Designing a minibinder against a Saccharibacillus thioredoxin family protein

The target is a thioredoxin family protein from Saccharibacillus, possibly a single domain of a longer chain. Its site is a mostly helical surface that mixes charged, polar and nonpolar side chains.

Target sequence: MRPPQHVRNSVRGQAGTCHLASRFHAGRRPQTRRGGAIAVVRESTERELLGWIEAGERRIIVFGHTPFCGTCRVARRMLEVVEQMNPEIDIYALDLNFAPEFIQKYRVRSTPSLSVFEPGTRGEPRTAYAMQSVPYLLDFIG

Starting binder, 80 residues: NKFEKVIKVLKKLMKDLMKAAKNGGDPAEVDKIFDKLMDEFIEAIADARANGDDDDDDDDFRKLMKLLDKVVEIYQKNQQ

The site runs along the target's G70 to M85 and takes in nearby V134 and P135. The binder faces it with its second and third helices. Every structure and every verdict on binding here is a computed prediction, with no measurement behind it. Each variant is compared with the baseline, the best design up to that point.

Q: What does M38Q, in the binder's second helix, do?

A: Predicted binding is greatly reduced. Binder M38 lies against target R77, whereas with glutamine the model finds no reliable placement for the binder. Arginine has a hydrocarbon stem beneath its charged tip, and methionine probably covers that stem better than a polar amide can. The starting design remains the baseline.

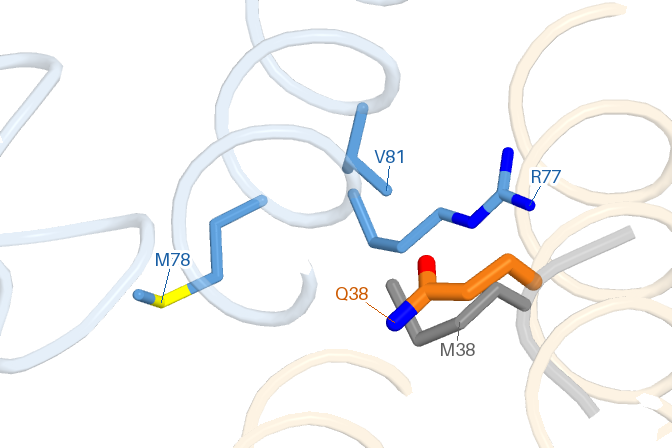
M38Q beside target R77, M78 and V81, with the old side chain gray, the new one orange and target residues blue. Throughout, dashed lines are the polar contacts of just the one model drawn; the text follows the consensus of the predictions, so the two can differ.

Q: How does D57W, in the loop between the second and third helices, fare?

A: This variant is more likely to bind, by the model. Binder D57 has no consistent partner, while tryptophan rests against target F24. The binder shifts, and its E43 leaves target G35. The substitution both adds an aromatic contact and removes a charge from a long run of aspartates, so this variant alone cannot say which matters. D57W enters the baseline.

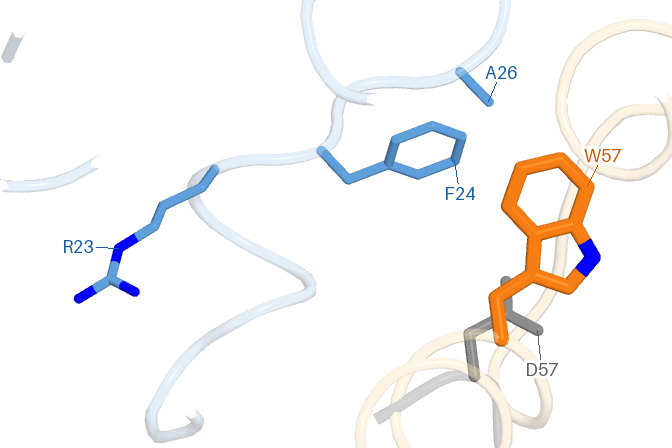
D57W with target R23, F24 and A26.

Q: What if the same loop position now takes W57T?

A: Predicted binding is essentially unchanged. Threonine gives up the contact with target F24 and finds no lasting replacement. The aromatic contact therefore looks dispensable, and the earlier gain may owe more to removing the aspartate. The baseline keeps W57.

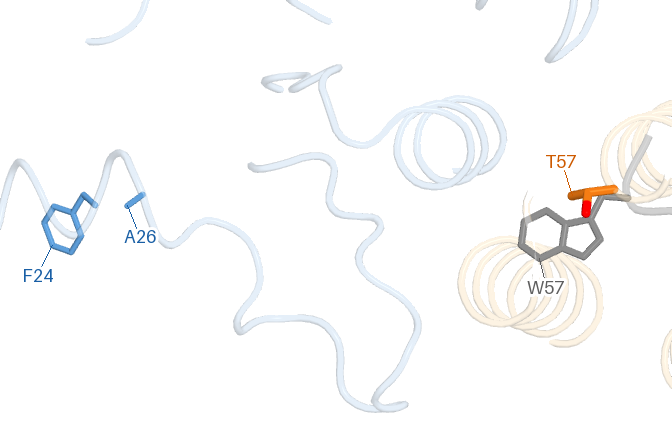
W57T with target F24 and A26.

Q: What comes of V72L, in the third helix?

A: The model rates this variant less likely to bind. Binder V72 touches target V74 and M78, but leucine keeps only M78. The binder moves, and its F34 also loses V74. Both side chains are nonpolar, so shape is the likely issue: the longer leucine may unsettle the fit between the helices. V72 stays.

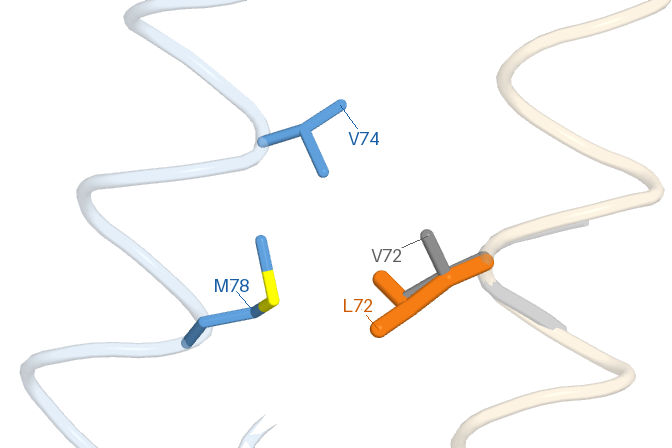
V72L with target V74 and M78.

Q: And Y75Q, one turn farther along that helix?

A: Predicted binding is improved. Binder Y75 hydrogen-bonds to target R73 and lies against V74, and glutamine keeps only the V74 contact. The binder also resettles: its D69 meets target P135, Q76 hydrogen-bonds to the backbone of M131, and Q79 reaches G70. In exchange, binder L68 leaves target V81, and binder V72 and Q76 leave V74.

Removing the bulky ring plausibly lets the third helix sit more favorably, which would outweigh the lost hydrogen bond. The baseline becomes D57W + Y75Q.

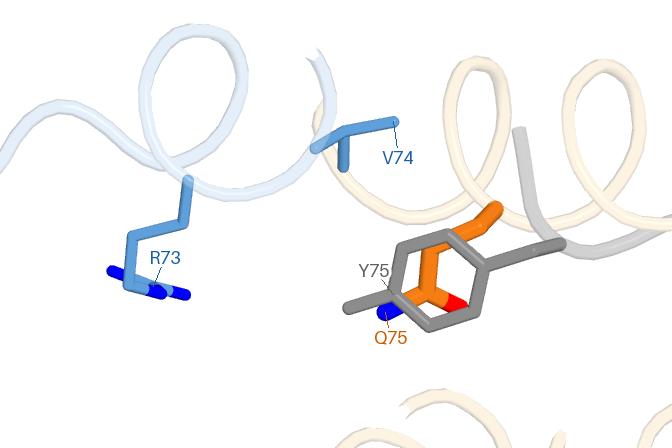
Y75Q with target R73 and V74.

Q: What is the effect of E43A, in the second helix?

A: The variant is about as likely to bind as the baseline, by the model. Binder E43 now touches target R33, and alanine has no regular contact. Despite their opposite charges, E43 and R33 form no salt bridge, which may be why so little is lost. E43 is retained.

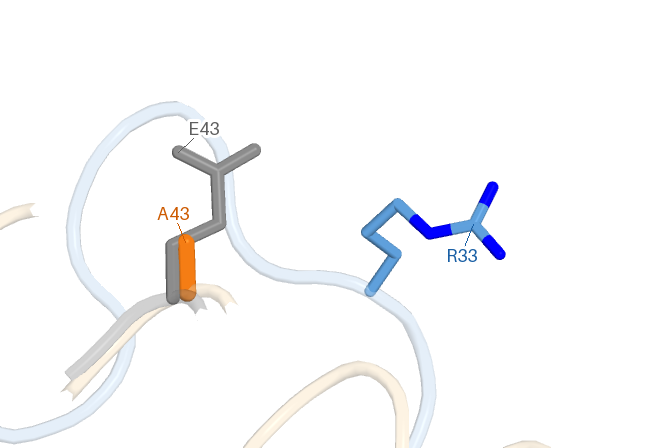
E43A with target R33.

Q: What about D31N, near the start of that helix?

A: Predicted binding holds level. Binder D31 forms a salt bridge with target R73, while the similarly sized but neutral asparagine simply rests against it. This charge pair seems to contribute little, perhaps because water competes for it at the edge of the site. The baseline keeps D31.

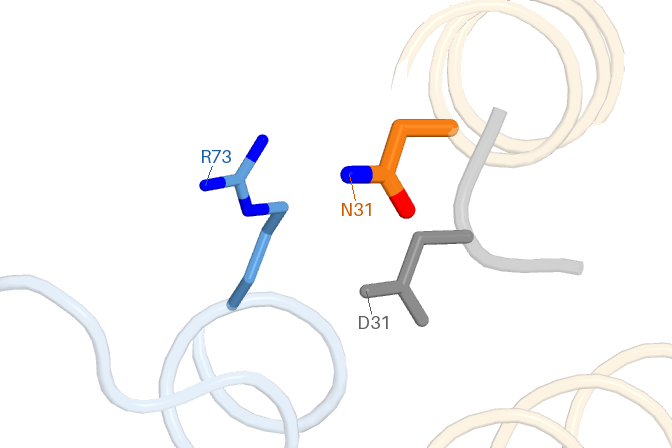
D31N with target R73.

Q: Where does M65L, in the third helix, leave the design?

A: It leaves predicted binding much as it is. Binder M65 spans target M85, V134 and P135, whereas the shorter leucine reaches only M85, with the binder somewhat repositioned. Nonpolar contact with M85 may be enough from this position. M65 stays.

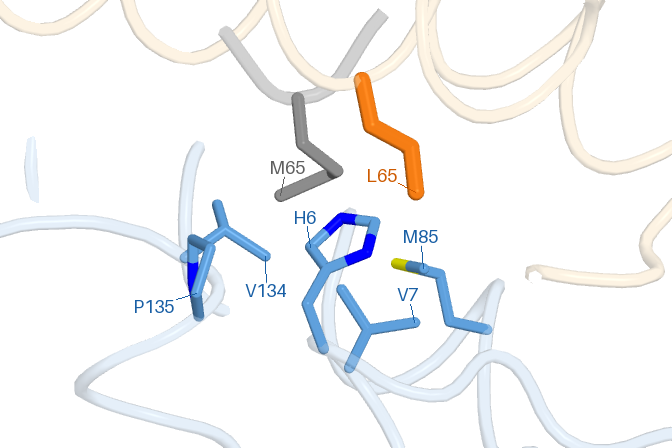
M65L with target H6, V7, M85, V134 and P135.

Q: How does the model respond to I42V, in the second helix?

A: It predicts no real change in binding. Binder I42 sits against target E80, V81 and Q84. Valine, one carbon smaller, keeps only Q84 as the binder shifts. A compact, branched, nonpolar side chain appears sufficient even with less reach. The baseline retains I42.

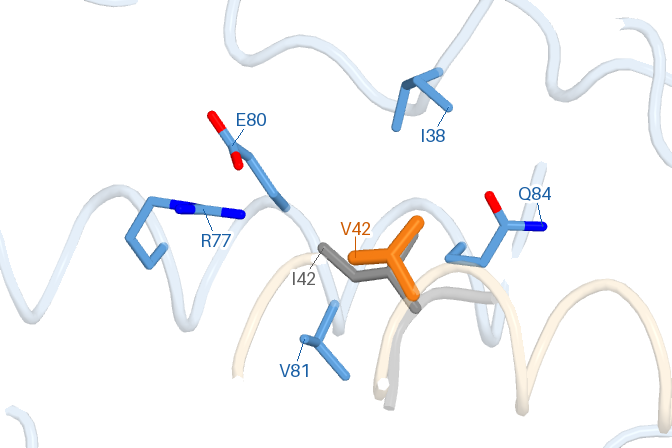
I42V with target I38, R77, E80, V81 and Q84.

Q: What follows from R49K, at the end of the second helix?

A: Predicted binding is unchanged. Binder R49 hydrogen-bonds to the backbone of target M85 and touches P87. Lysine keeps that hydrogen bond and leans on M85 in place of P87. Both are long, flexible and positively charged, so either can presumably bring a donor to the end of the target helix, where backbone carbonyls lie exposed. R49 stays.

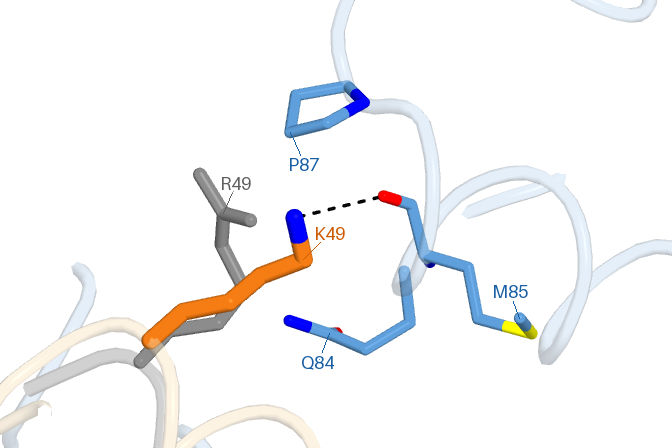
R49K with target Q84, M85 and P87, the old binder overlaid on the new pose.

Q: Returning to position 42, what does I42H do?

A: This variant is less likely to bind, by the model. Histidine keeps the isoleucine's contacts with target E80, V81 and Q84, and adds hydrogen bonding to Q84, including a backbone bond. Elsewhere, binder M65 loses target V134 and P135, and binder Q79 loses V74.

M65L gives up the same V134 and P135 contacts without penalty, so their loss is an incomplete explanation. Since valine is tolerated here, a rigid polar ring may simply suit the space less well than a compact nonpolar group. I42 remains.

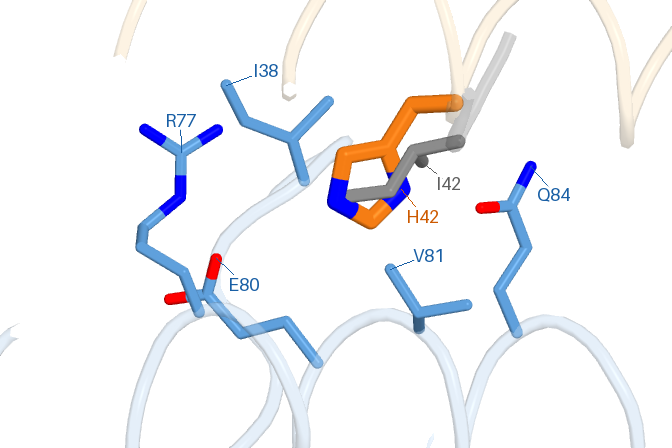
I42H with target I38, R77, E80, V81 and Q84.

Q: What happens with A46G, one turn along the second helix?

A: Binding is predicted to be about the same. Binder A46 rests on target Q84, which glycine only grazes. The binder shifts, and its I42 gains a backbone hydrogen bond with Q84. That bond may offset the missing methyl group, or the methyl may matter little. The baseline keeps A46.

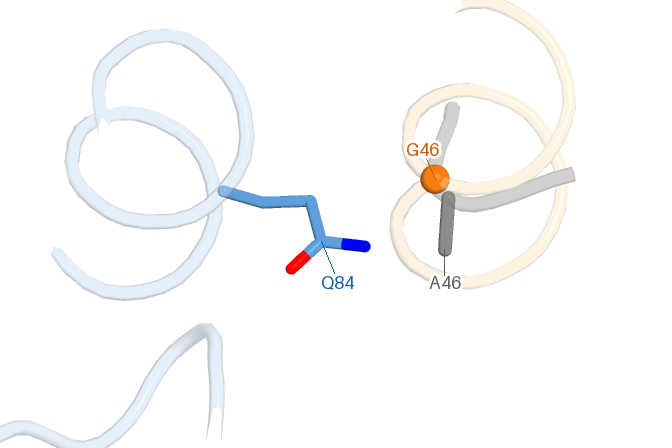
A46G with target Q84, the old binder overlaid on the new pose.

Q: How does L68E, in the third helix, turn out?

A: The variant is far less likely to bind, by the model. Binder L68 lies against target V134, and with glutamate no dependable arrangement of the complex emerges. The likely reason is that a charge must shed its water to enter this nonpolar patch, where nothing compensates it. The binder's own helix packing could suffer too. L68 stays.

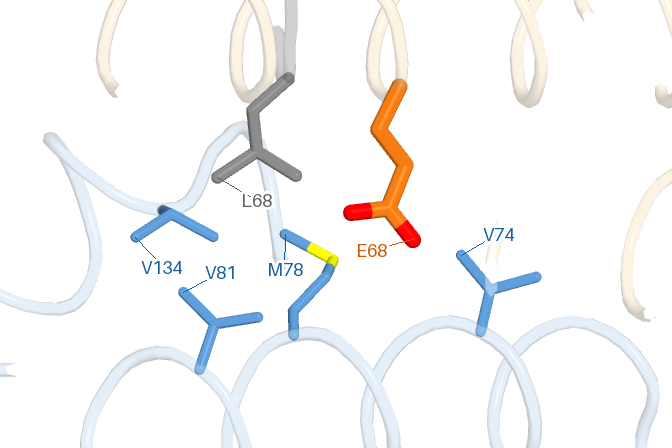
L68E with target V74, M78, V81 and V134, the variant overlaid on the earlier design's pose.

Q: What does M38F do, back in the second helix?

A: Predicted binding falls sharply. Phenylalanine keeps methionine's contact with target R77 and adds M78 and V81, while binder F41 also reaches V81. However, binder L68 loses target V134, and binder Q79 loses V74.

The rigid ring may act as a wedge, gaining local contact while disturbing the third helix. Taken with M38Q, this suggests that the position needs a side chain both nonpolar and slender. M38 is kept.

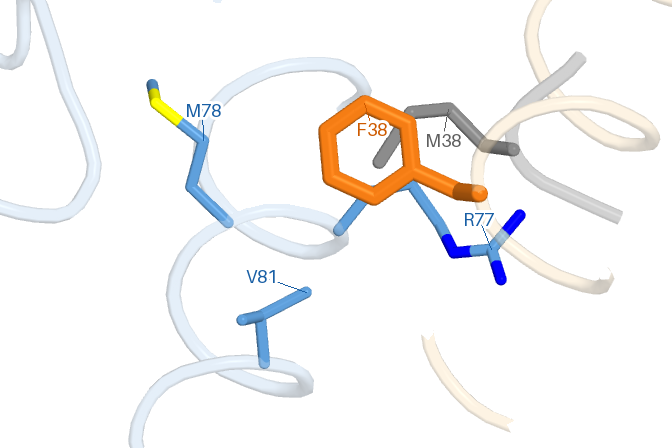
M38F with target R77, M78 and V81.

Q: What is the result of R49W, at the end of the same helix?

A: By the model, binding becomes much less likely. Arginine's hydrogen bond to the backbone of target M85 gives way to one from tryptophan to the backbone of Q84. The ring touches M85 and P87, and binder D47 gains target T32.

These contacts do not account for so large a drop. Because lysine is tolerated, the missing positive charge or the loss of flexibility is a reasonable suspect. The baseline retains R49.

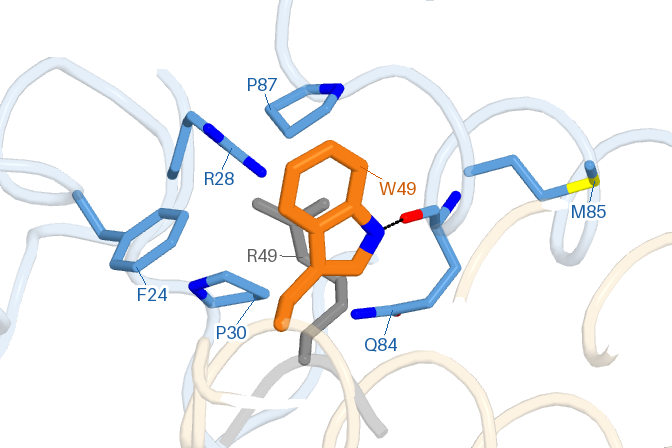
R49W with target F24, R28, P30, Q84, M85 and P87.

Q: What about I45L, also in the second helix?

A: Predicted binding is reduced. Isoleucine and leucine both touch target Q84 and M85, but the binder shifts and its F61 picks up target F24. The contacts offer no clear cause. The two side chains are isomers, so the position of the branch may affect how closely they fit. I45 stays.

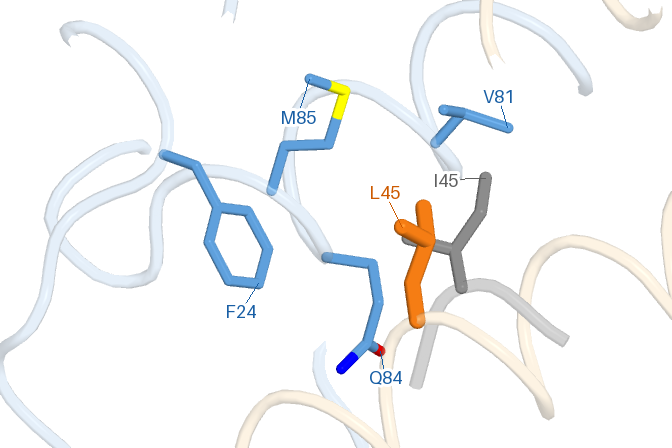
I45L with target F24, V81, Q84 and M85.

Q: How does D39Y, midway along that helix, compare?

A: It is less likely to bind, according to the model. Binder D39 forms a salt bridge with target R77. Tyrosine replaces this with a hydrogen bond, and the binder moves. A neutral hydroxyl is probably a poorer partner for this arginine than a carboxylate, though the ring's bulk may also contribute. D39 is kept.

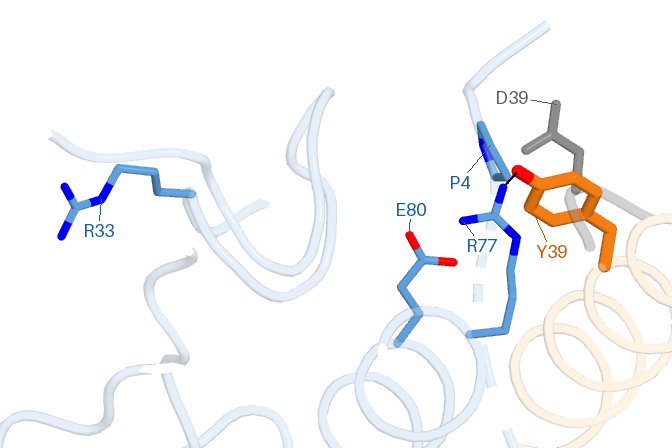
D39Y with target P4, R33, R77 and E80.

Q: What does D69N, in the third helix, bring?

A: Predicted binding shows no appreciable change. Aspartate and asparagine both rest against target P135. Proline offers no charged partner, so a side chain of similar shape seems to serve equally well. The baseline keeps D69.

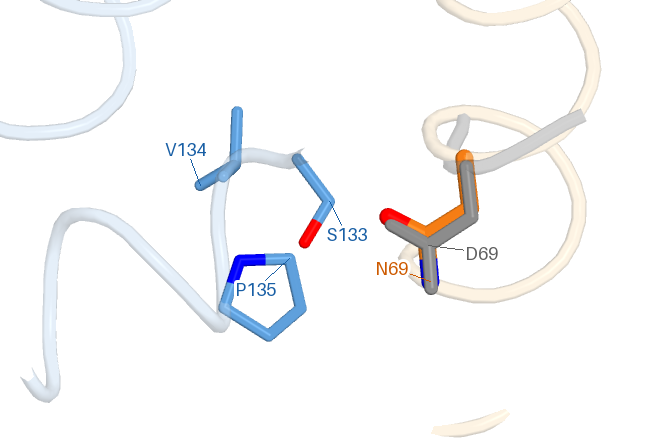
D69N with target S133, V134 and P135.

The best design overall is D57W + Y75Q. By the model it is far more likely to bind than the starting design, and its interface is predicted with confidence.

Final binder sequence: NKFEKVIKVLKKLMKDLMKAAKNGGDPAEVDKIFDKLMDEFIEAIADARANGDDDDWDDDFRKLMKLLDKVVEIQQKNQQ

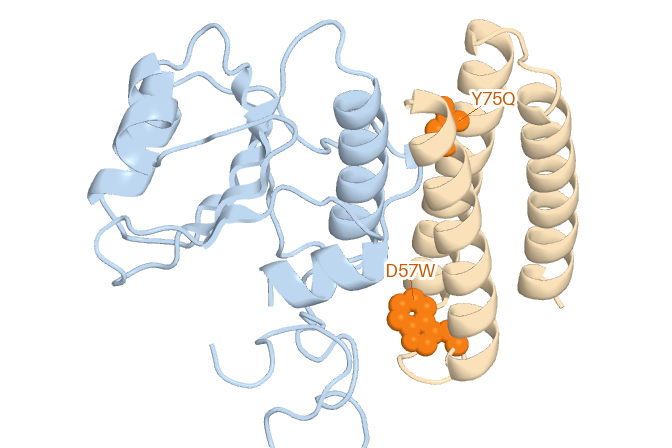
The whole final complex, with the target pale blue, the binder pale orange and the side chains that differ from the start as orange spheres.

The predictions favor two binder helices presenting closely fitted nonpolar side chains, flanked by polar ones. The clearest preferences are for slender methionine at binder position 38, against target R77, and uncharged leucine at 68, against V134. Isoleucine is favored at 45, against target Q84 and M85, and valine at 72, against M78. Position 42 accepts isoleucine or valine, and 65 methionine or leucine. Binder F34 and F61 add contacts but are untested.

Among polar positions, the model favors aspartate at binder position 39, paired with target R77, and arginine or lysine at 49, reaching the backbone of M85. It prefers glutamine to tyrosine at 75, and tryptophan or threonine to aspartate at 57. Positions 31, 43, 46 and 69 tolerate the substitutions tried.

The predictions argue against glutamine at 38, a charge at 68, rings at 38, 39, 42 or 49, and leucine at 45 or 72. On this target, added contacts often accompany reduced predicted binding, so each side chain is best judged by how it lets both helices sit.